Student: The target is the AP complex subunit sigma from Wallemia: MIESILIFNQQGKPRIIKNYDDKINKSELIKESYNLIKDRKDVCNFINQGQYTLVYRNYATLYFCLLINQQESLLASLDLIHVLVESLDKLFESVCELDLIFNFDKVHLLIDQFVQGGLVIETNVNQIVSSCEFSSSFVYIY

The starting nanobody, numbered sequentially like the target, is: QVQLQESGGGLVQPGGSLRLSCAASGTLSDDSSYGWYRQAPGKERELVASILNSGPIKYAESVEGRFTISRDNVKNTLYLQMNSLKPEDTAMYYCRDQLEDSWGQGTQVTVSS

Folding the sequences together gives this model.
Amino acid sequence: MIESILIFNQQGKPRIIKNYDDKINKSELIKESYNLIKDRKDVCNFINQGQYTLVYRNYATLYFCLLINQQESLLASLDLIHVLVESLDKLFESVCELDLIFNFDKVHLLIDQFVQGGLVIETNVNQIVSSCEFSSSFVYIY
Amino acid sequence: QVQLQESGGGLVQPGGSLRLSCAASGTLSDDSSYGWYRQAPGKERELVASILNSGPIKYAESVEGRFTISRDNVKNTLYLQMNSLKPEDTAMYYCRDQLEDSWGQGTQVTVSS
């Protein structure tokens, strides 16, 4: 099962938090995950933490992280991070940090199209993105 | 987790103005986006405006030019100045910490002659 999905920047500032296990403290998870990742220089994109594994990938200025239990495949989890990144890139046409901040609701809807309750329900990027429909229009002031 | 409390709603005539306040029980996060949402009877909750600590702002097209969102980091309060109010602005208004997904209790705004 996927226990949490995290996206944070190079300074450890959270941008997206999806927590599927009510027993997980969000603030502690973000802090621990950032501290484990920020100084790593190894070639492996995972860190074992007892019953859990933190699987991560750096993309541009962002860290994309999955917290998984022992029943979830590590290779499948790395592929799922790729699905997430590719889906966001299709949704925002080259996703950046500001897209996540300003389009919080869209990002959460997109995640819900492929993971629900910690279970992967879809892995086809085109299907994930096409299931996200928005009709609202906004004006942005920078 | 910081608690949010809205105030400033009420009954107002079309063309009138109201200022909504959202008081936080602690410091407003520099890392979060705060937003005002509204829910009219029989409709889904919709985003009205959101603001980042660094200044960038987002408005629904239906309120742009009439509504102004702001935040006061000294008072830890989010504001929504609503001008030129219309009957279609009648709704329960909520503030939200978007990153933490936490909501206030809401304040009713009613625009009616």

Tutor: All structures and binding outcomes here come from computed models, not measurements.

Student: What happens with aspartate 31 to valine, in the binder's CDR1?

Tutor: Asp31 forms a salt bridge with target Lys13 and a backbone hydrogen bond to target Arg15. The design ranks far worse, with no reliable pose. Losing the charge pair may be too costly in this background.

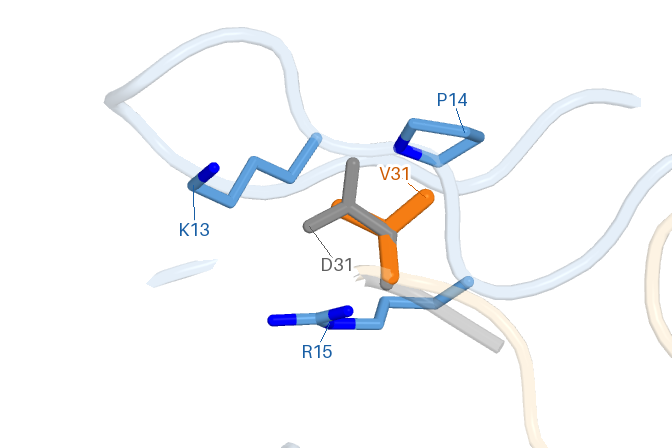
Aspartate 31 to valine is shown near target Lys13 and Arg15, with the old side chain gray, the new one orange and target residues blue. Dashes in these pictures mark polar contacts in a single prediction; the discussion ignores those that don't recur across predictions.

Student: How about lysine 58 to leucine in CDR2, with glutamate 100 to phenylalanine in CDR3?

Tutor: Lys58 hydrogen-bonds to target Phe102's backbone and lies against target Phe102, Phe138 and Tyr140; Glu100 only grazes target Ile17 and Lys26. Predicted affinity is higher, so this becomes the working design. Leu58 keeps the Phe138 and Tyr140 contacts, while Phe100 meets target Ile17, Lys26 and Ile30, with a backbone hydrogen bond to Lys26. Both plausibly suit these largely nonpolar patches, though their contributions cannot be separated.

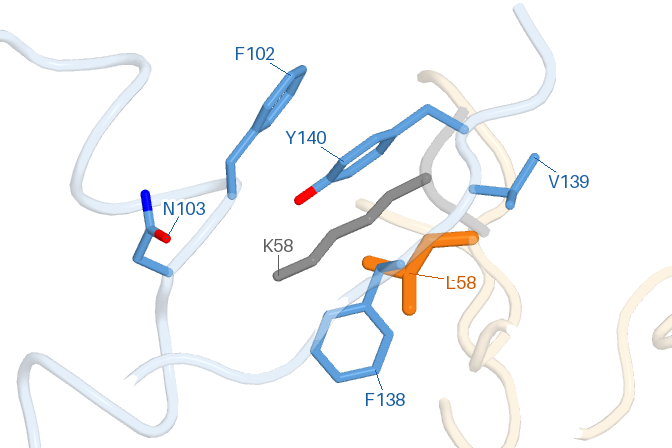
Lysine 58 to leucine is shown beside target Phe102, Phe138 and Tyr140.

Student: And aspartate 31 to glutamate, arginine 96 to lysine and phenylalanine 100 to tryptophan?

Tutor: Asp31 pairs with target Lys13, CDR3's Arg96 pairs with target Asp105, and Phe100 covers the patch around target Ile30. This scores below the working design. Glu31 keeps its salt bridge and Trp100 adds target Ser27, but Lys96 has no lasting contact. The lost Asp105 pairing is a plausible cause.

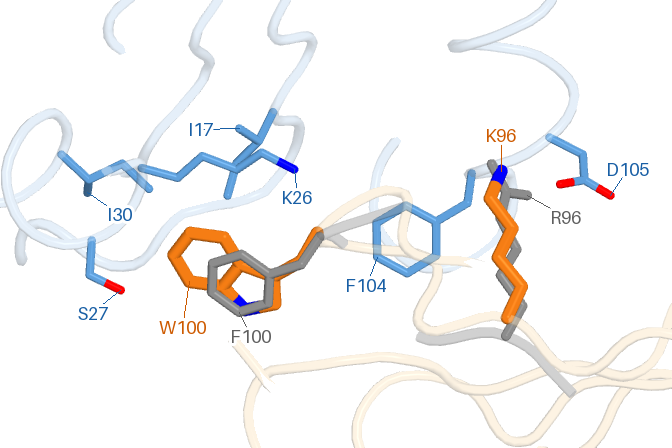
Phenylalanine 100 to tryptophan and arginine 96 to lysine appear with target Lys26, Ile30 and Asp105.

Student: What about serine 54 to glycine in CDR2?

Tutor: Ser54 has no stable target contact. The edit is expected to reduce affinity. Gly54 has none either, but binder Leu52 loses target Phe102 and Tyr140, while binder Leu58 gains Phe102. Glycine's flexibility may unsettle the loop.

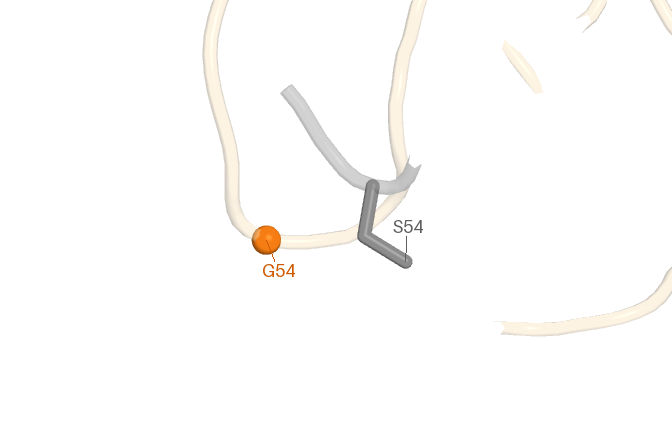
Serine 54 to glycine is shown, with no target residue close enough to draw.

Student: Suppose we combine aspartate 31 to asparagine, proline 56 to arginine and leucine 58 to histidine?

Tutor: Asp31 pairs with target Lys13. In CDR2, Pro56 rests on target Phe102 and Tyr142, and Leu58 on target Phe138 and Tyr140. Predicted affinity is far lower, and no dependable pose emerges. Removing a charge pair while bringing polar groups to an aromatic surface may be responsible.

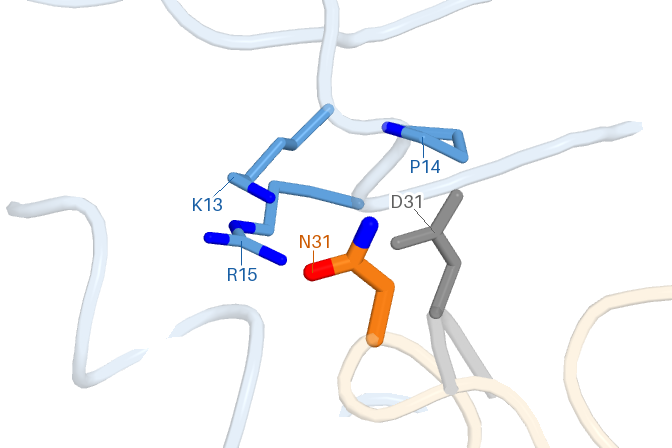
Aspartate 31 to asparagine appears near target Lys13, Pro14 and Arg15.

Student: What does glycine 55 to phenylalanine do?

Tutor: Gly55, in CDR2, makes no consistent target contact. The design ranks worse. Phe55 reaches target Ile141 and Tyr142, but among other shifts, binder Leu52 loses target Phe102 and Tyr140. In this setting, the rearrangement may cost more than the ring adds.

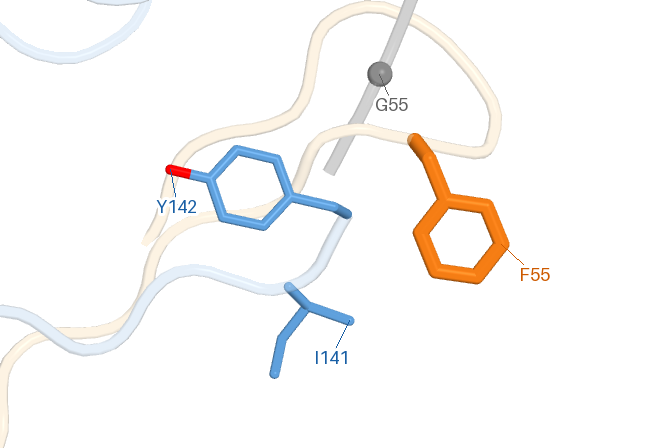
Glycine 55 to phenylalanine is shown beside target Ile141 and Tyr142.

Student: And tyrosine 59 to phenylalanine with phenylalanine 100 to histidine?

Tutor: CDR2's Tyr59 bonds backbone to backbone with target Val139 and touches target Ile141; Phe100 contacts target Ile17, Lys26 and Ile30. The pair scores below the working design. Both backbone bonds survive, but these residues lose their contacts with the target isoleucines, suggesting that nonpolar packing matters here.

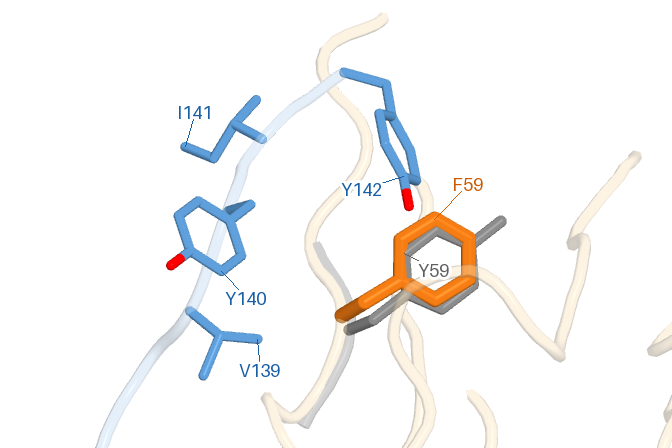
Tyrosine 59 to phenylalanine appears with target Val139 and Ile141.

Student: How does glutamine 98 to histidine fare?

Tutor: Gln98, in CDR3, lies against target Phe104. The edit is expected to reduce affinity sharply. His98 keeps that contact and adds a backbone hydrogen bond to target His108. Binder Asp101 gains a salt bridge to target Lys18, and binder Leu52 trades target Tyr140 for Phe104. These contacts do not explain the drop.

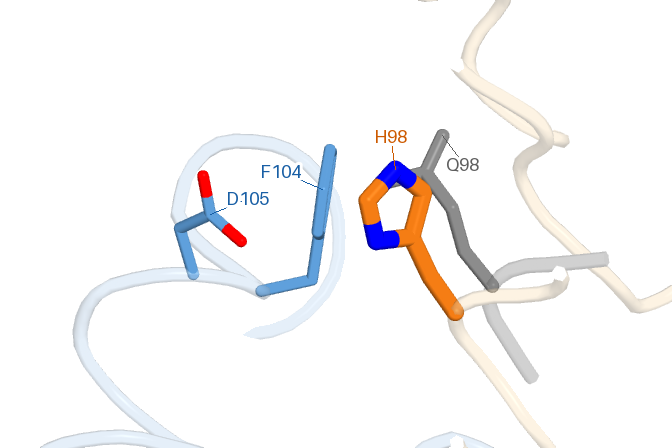
Glutamine 98 to histidine is shown near target Phe104 and Asp105.

Student: What about aspartate 31 to valine, serine 33 to proline and glycine 55 to phenylalanine together?

Tutor: Asp31 pairs with target Lys13 and touches target Pro14; Ser33, in CDR1, and Gly55 lack steady contacts. This ranks better and becomes the working design. Val31 rests against Lys13 and Pro14, Phe55 touches target Tyr142, and Pro33 has no lasting partner. The valine and phenylalanine edits each rank worse alone, so context appears to matter. Proline may stiffen CDR1 helpfully, but no design isolates it.

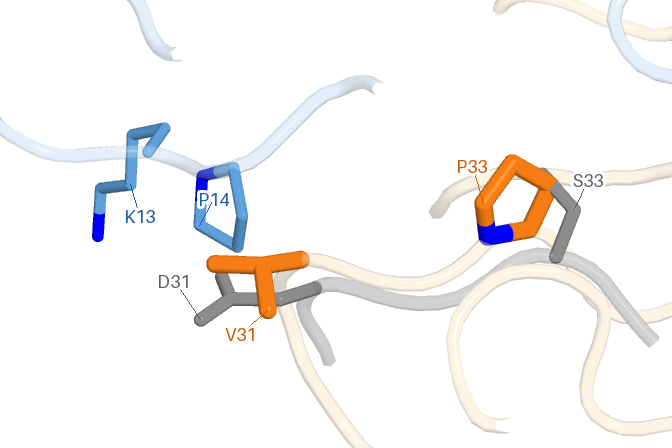
Aspartate 31 to valine and serine 33 to proline appear with target Lys13 and Pro14.

Student: Within CDR2, what about leucine 52 to isoleucine, isoleucine 57 to glycine and leucine 58 to tyrosine?

Tutor: Leu52 touches target Ile101, Ile57 bonds backbone to backbone with target Ile141, and Leu58 sits among target Phe102, Phe138 and Tyr140. The design scores far below the working design and cannot be placed reliably. Glycine may loosen the strand pairing, and the other side chains may fit poorly.

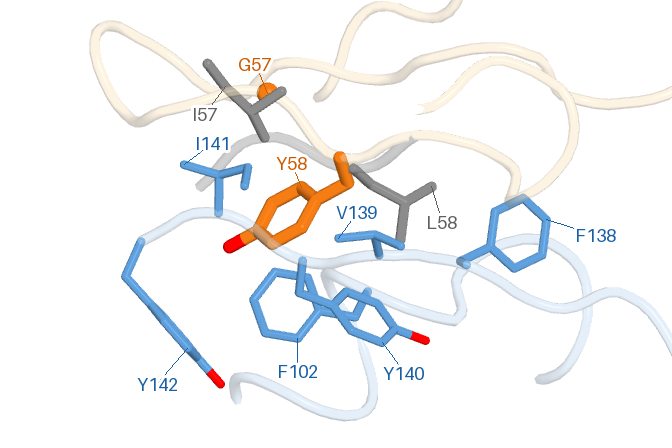
Leucine 58 to tyrosine and isoleucine 57 to glycine are overlaid on the earlier pose near target Phe102, Phe138 and Ile141.

Student: And isoleucine 57 to valine alone?

Tutor: Ile57 meets target Ile141 through that backbone hydrogen bond. Predicted affinity is much lower. Val57 keeps the bond, so the contacts leave unexplained why trimming one carbon costs so much.

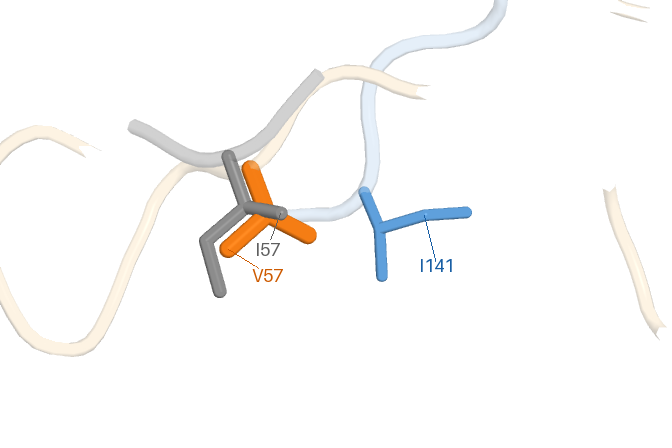
Isoleucine 57 to valine is shown beside target Ile141.

Student: In CDR3, how about arginine 96 to glutamate with leucine 99 to phenylalanine?

Tutor: Arg96 pairs with target Asp105, and Leu99 nestles along target Pro14, Arg15, Ile16 and Ile17. This ranks far worse, leaving the pose uncertain. Glutamate probably repels Asp105, and the ring may be too bulky; either could contribute.

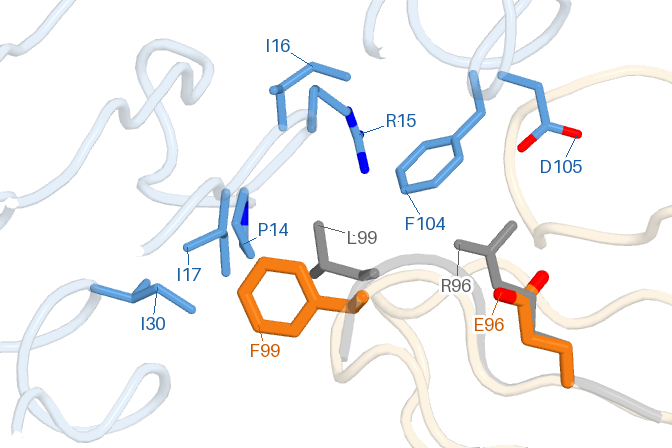
Leucine 99 to phenylalanine and arginine 96 to glutamate are overlaid on the earlier pose near target Pro14, Ile17 and Asp105.

Student: What about just leucine 99 to arginine?

Tutor: Leu99 covers that same target stretch, Pro14 to Ile17. The edit is expected to reduce affinity greatly, and no trustworthy pose remains. A long, charged side chain probably suits this site less than a compact hydrophobic one.

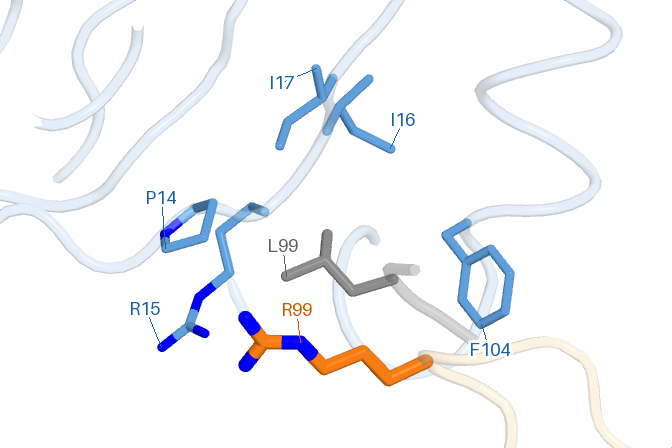
Leucine 99 to arginine appears with target Pro14, Arg15, Ile16 and Ile17.

Student: And valine 31 to aspartate, isoleucine 57 to proline and phenylalanine 100 to arginine?

Tutor: Val31 touches target Lys13 and Pro14, Ile57 bonds to target Ile141, and Phe100 lies on target Lys26 and Ile30. The combination ranks far worse. Asp31 regains its salt bridge, but Pro57 loses the backbone bond and Arg100 only brushes Lys26. Proline lacks an amide hydrogen, so broken strand pairing may compound the lost packing.

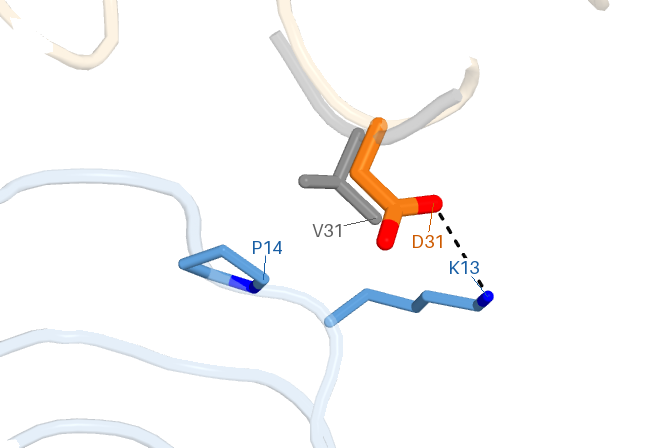
Valine 31 to aspartate is shown near target Lys13 and Pro14.

Student: What does asparagine 53 to glutamate do?

Tutor: Asn53, in CDR2, has no persistent target contact. The edit is expected to enhance affinity and joins the working design. Glu53 has none either, but binder Phe55 shifts from target Tyr142 to Leu98 and Ile101, and binder Pro56 regains Tyr142. The benefit may come indirectly, through loop positioning.

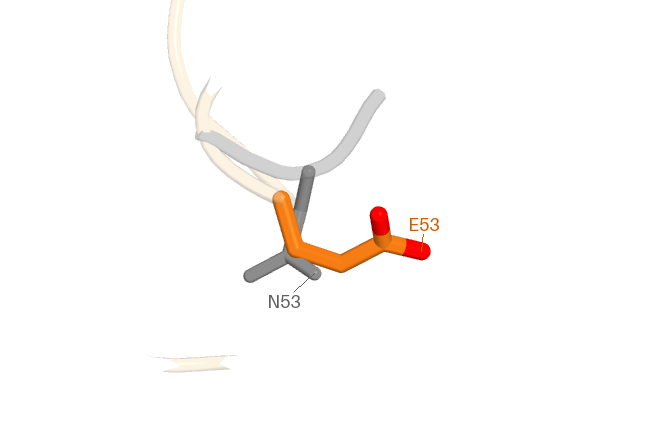
Asparagine 53 to glutamate is shown, with no target residue near enough to include.

Student: How about proline 56 to leucine with phenylalanine 100 to isoleucine?

Tutor: Pro56 contacts target Phe102 and Tyr142; Phe100 contacts target Lys26 and Ile30. This scores far below the working design. Leu56 keeps its partners, but Ile100 misses Ile30, and binder Phe55 loses target Leu98 and Ile101. Both proline's rigidity and phenylalanine's reach may matter.

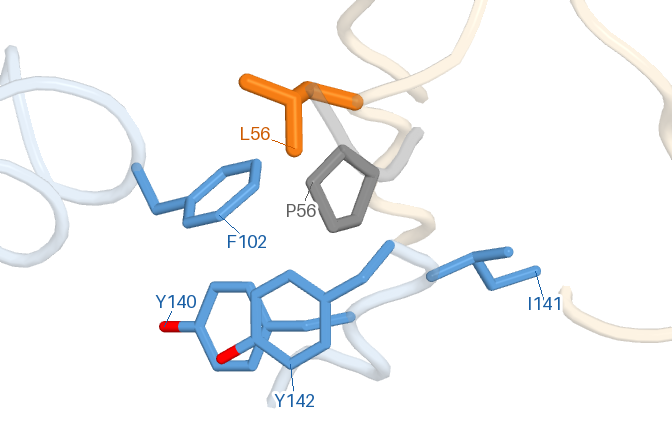
Proline 56 to leucine appears beside target Phe102 and Tyr142.

Student: Which design ranks best overall?

Tutor: The one carrying Val31, Pro33, Glu53, Phe55, Leu58 and Phe100. It ranks far better than the start and has a confidently modelled interface: QVQLQESGGGLVQPGGSLRLSCAASGTLSDVSPYGWYRQAPGKERELVASILESFPILYAESVEGRFTISRDNVKNTLYLQMNSLKPEDTAMYYCRDQLFDSWGQGTQVTVSS

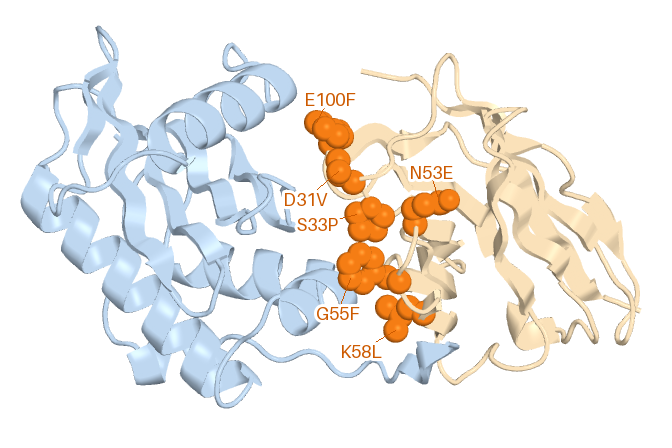
The whole final complex shows the target in pale blue, the binder in pale orange and side chains that differ from the start as orange spheres.

Student: So what does this target want from a binder?

Tutor: The predictions favor backbone pairing of binder Ile57, Tyr59 and Glu61 with target Ile141, Val139 and Ser137, with isoleucine preferred even over valine at 57. Alongside, they favor nonpolar binder residues, Leu52, Phe55, Pro56 and Leu58, over the target's hydrophobic and aromatic surface. In CDR3, they favor Arg96 at target Asp105, Gln98 at target Phe104, compact Leu99 along target Pro14 to Ile17, and Phe100 reaching target Ile30.

Binder Val31 and Phe55 are favored as a package with Pro33, and Glu53 seems to help indirectly. Designs rank worse with new glycines in CDR2, proline at 57, histidine at 98, arginine at 99 or polar replacements for Phe100, though several of these come with other edits. Extra contacts alone do not guarantee higher predicted affinity.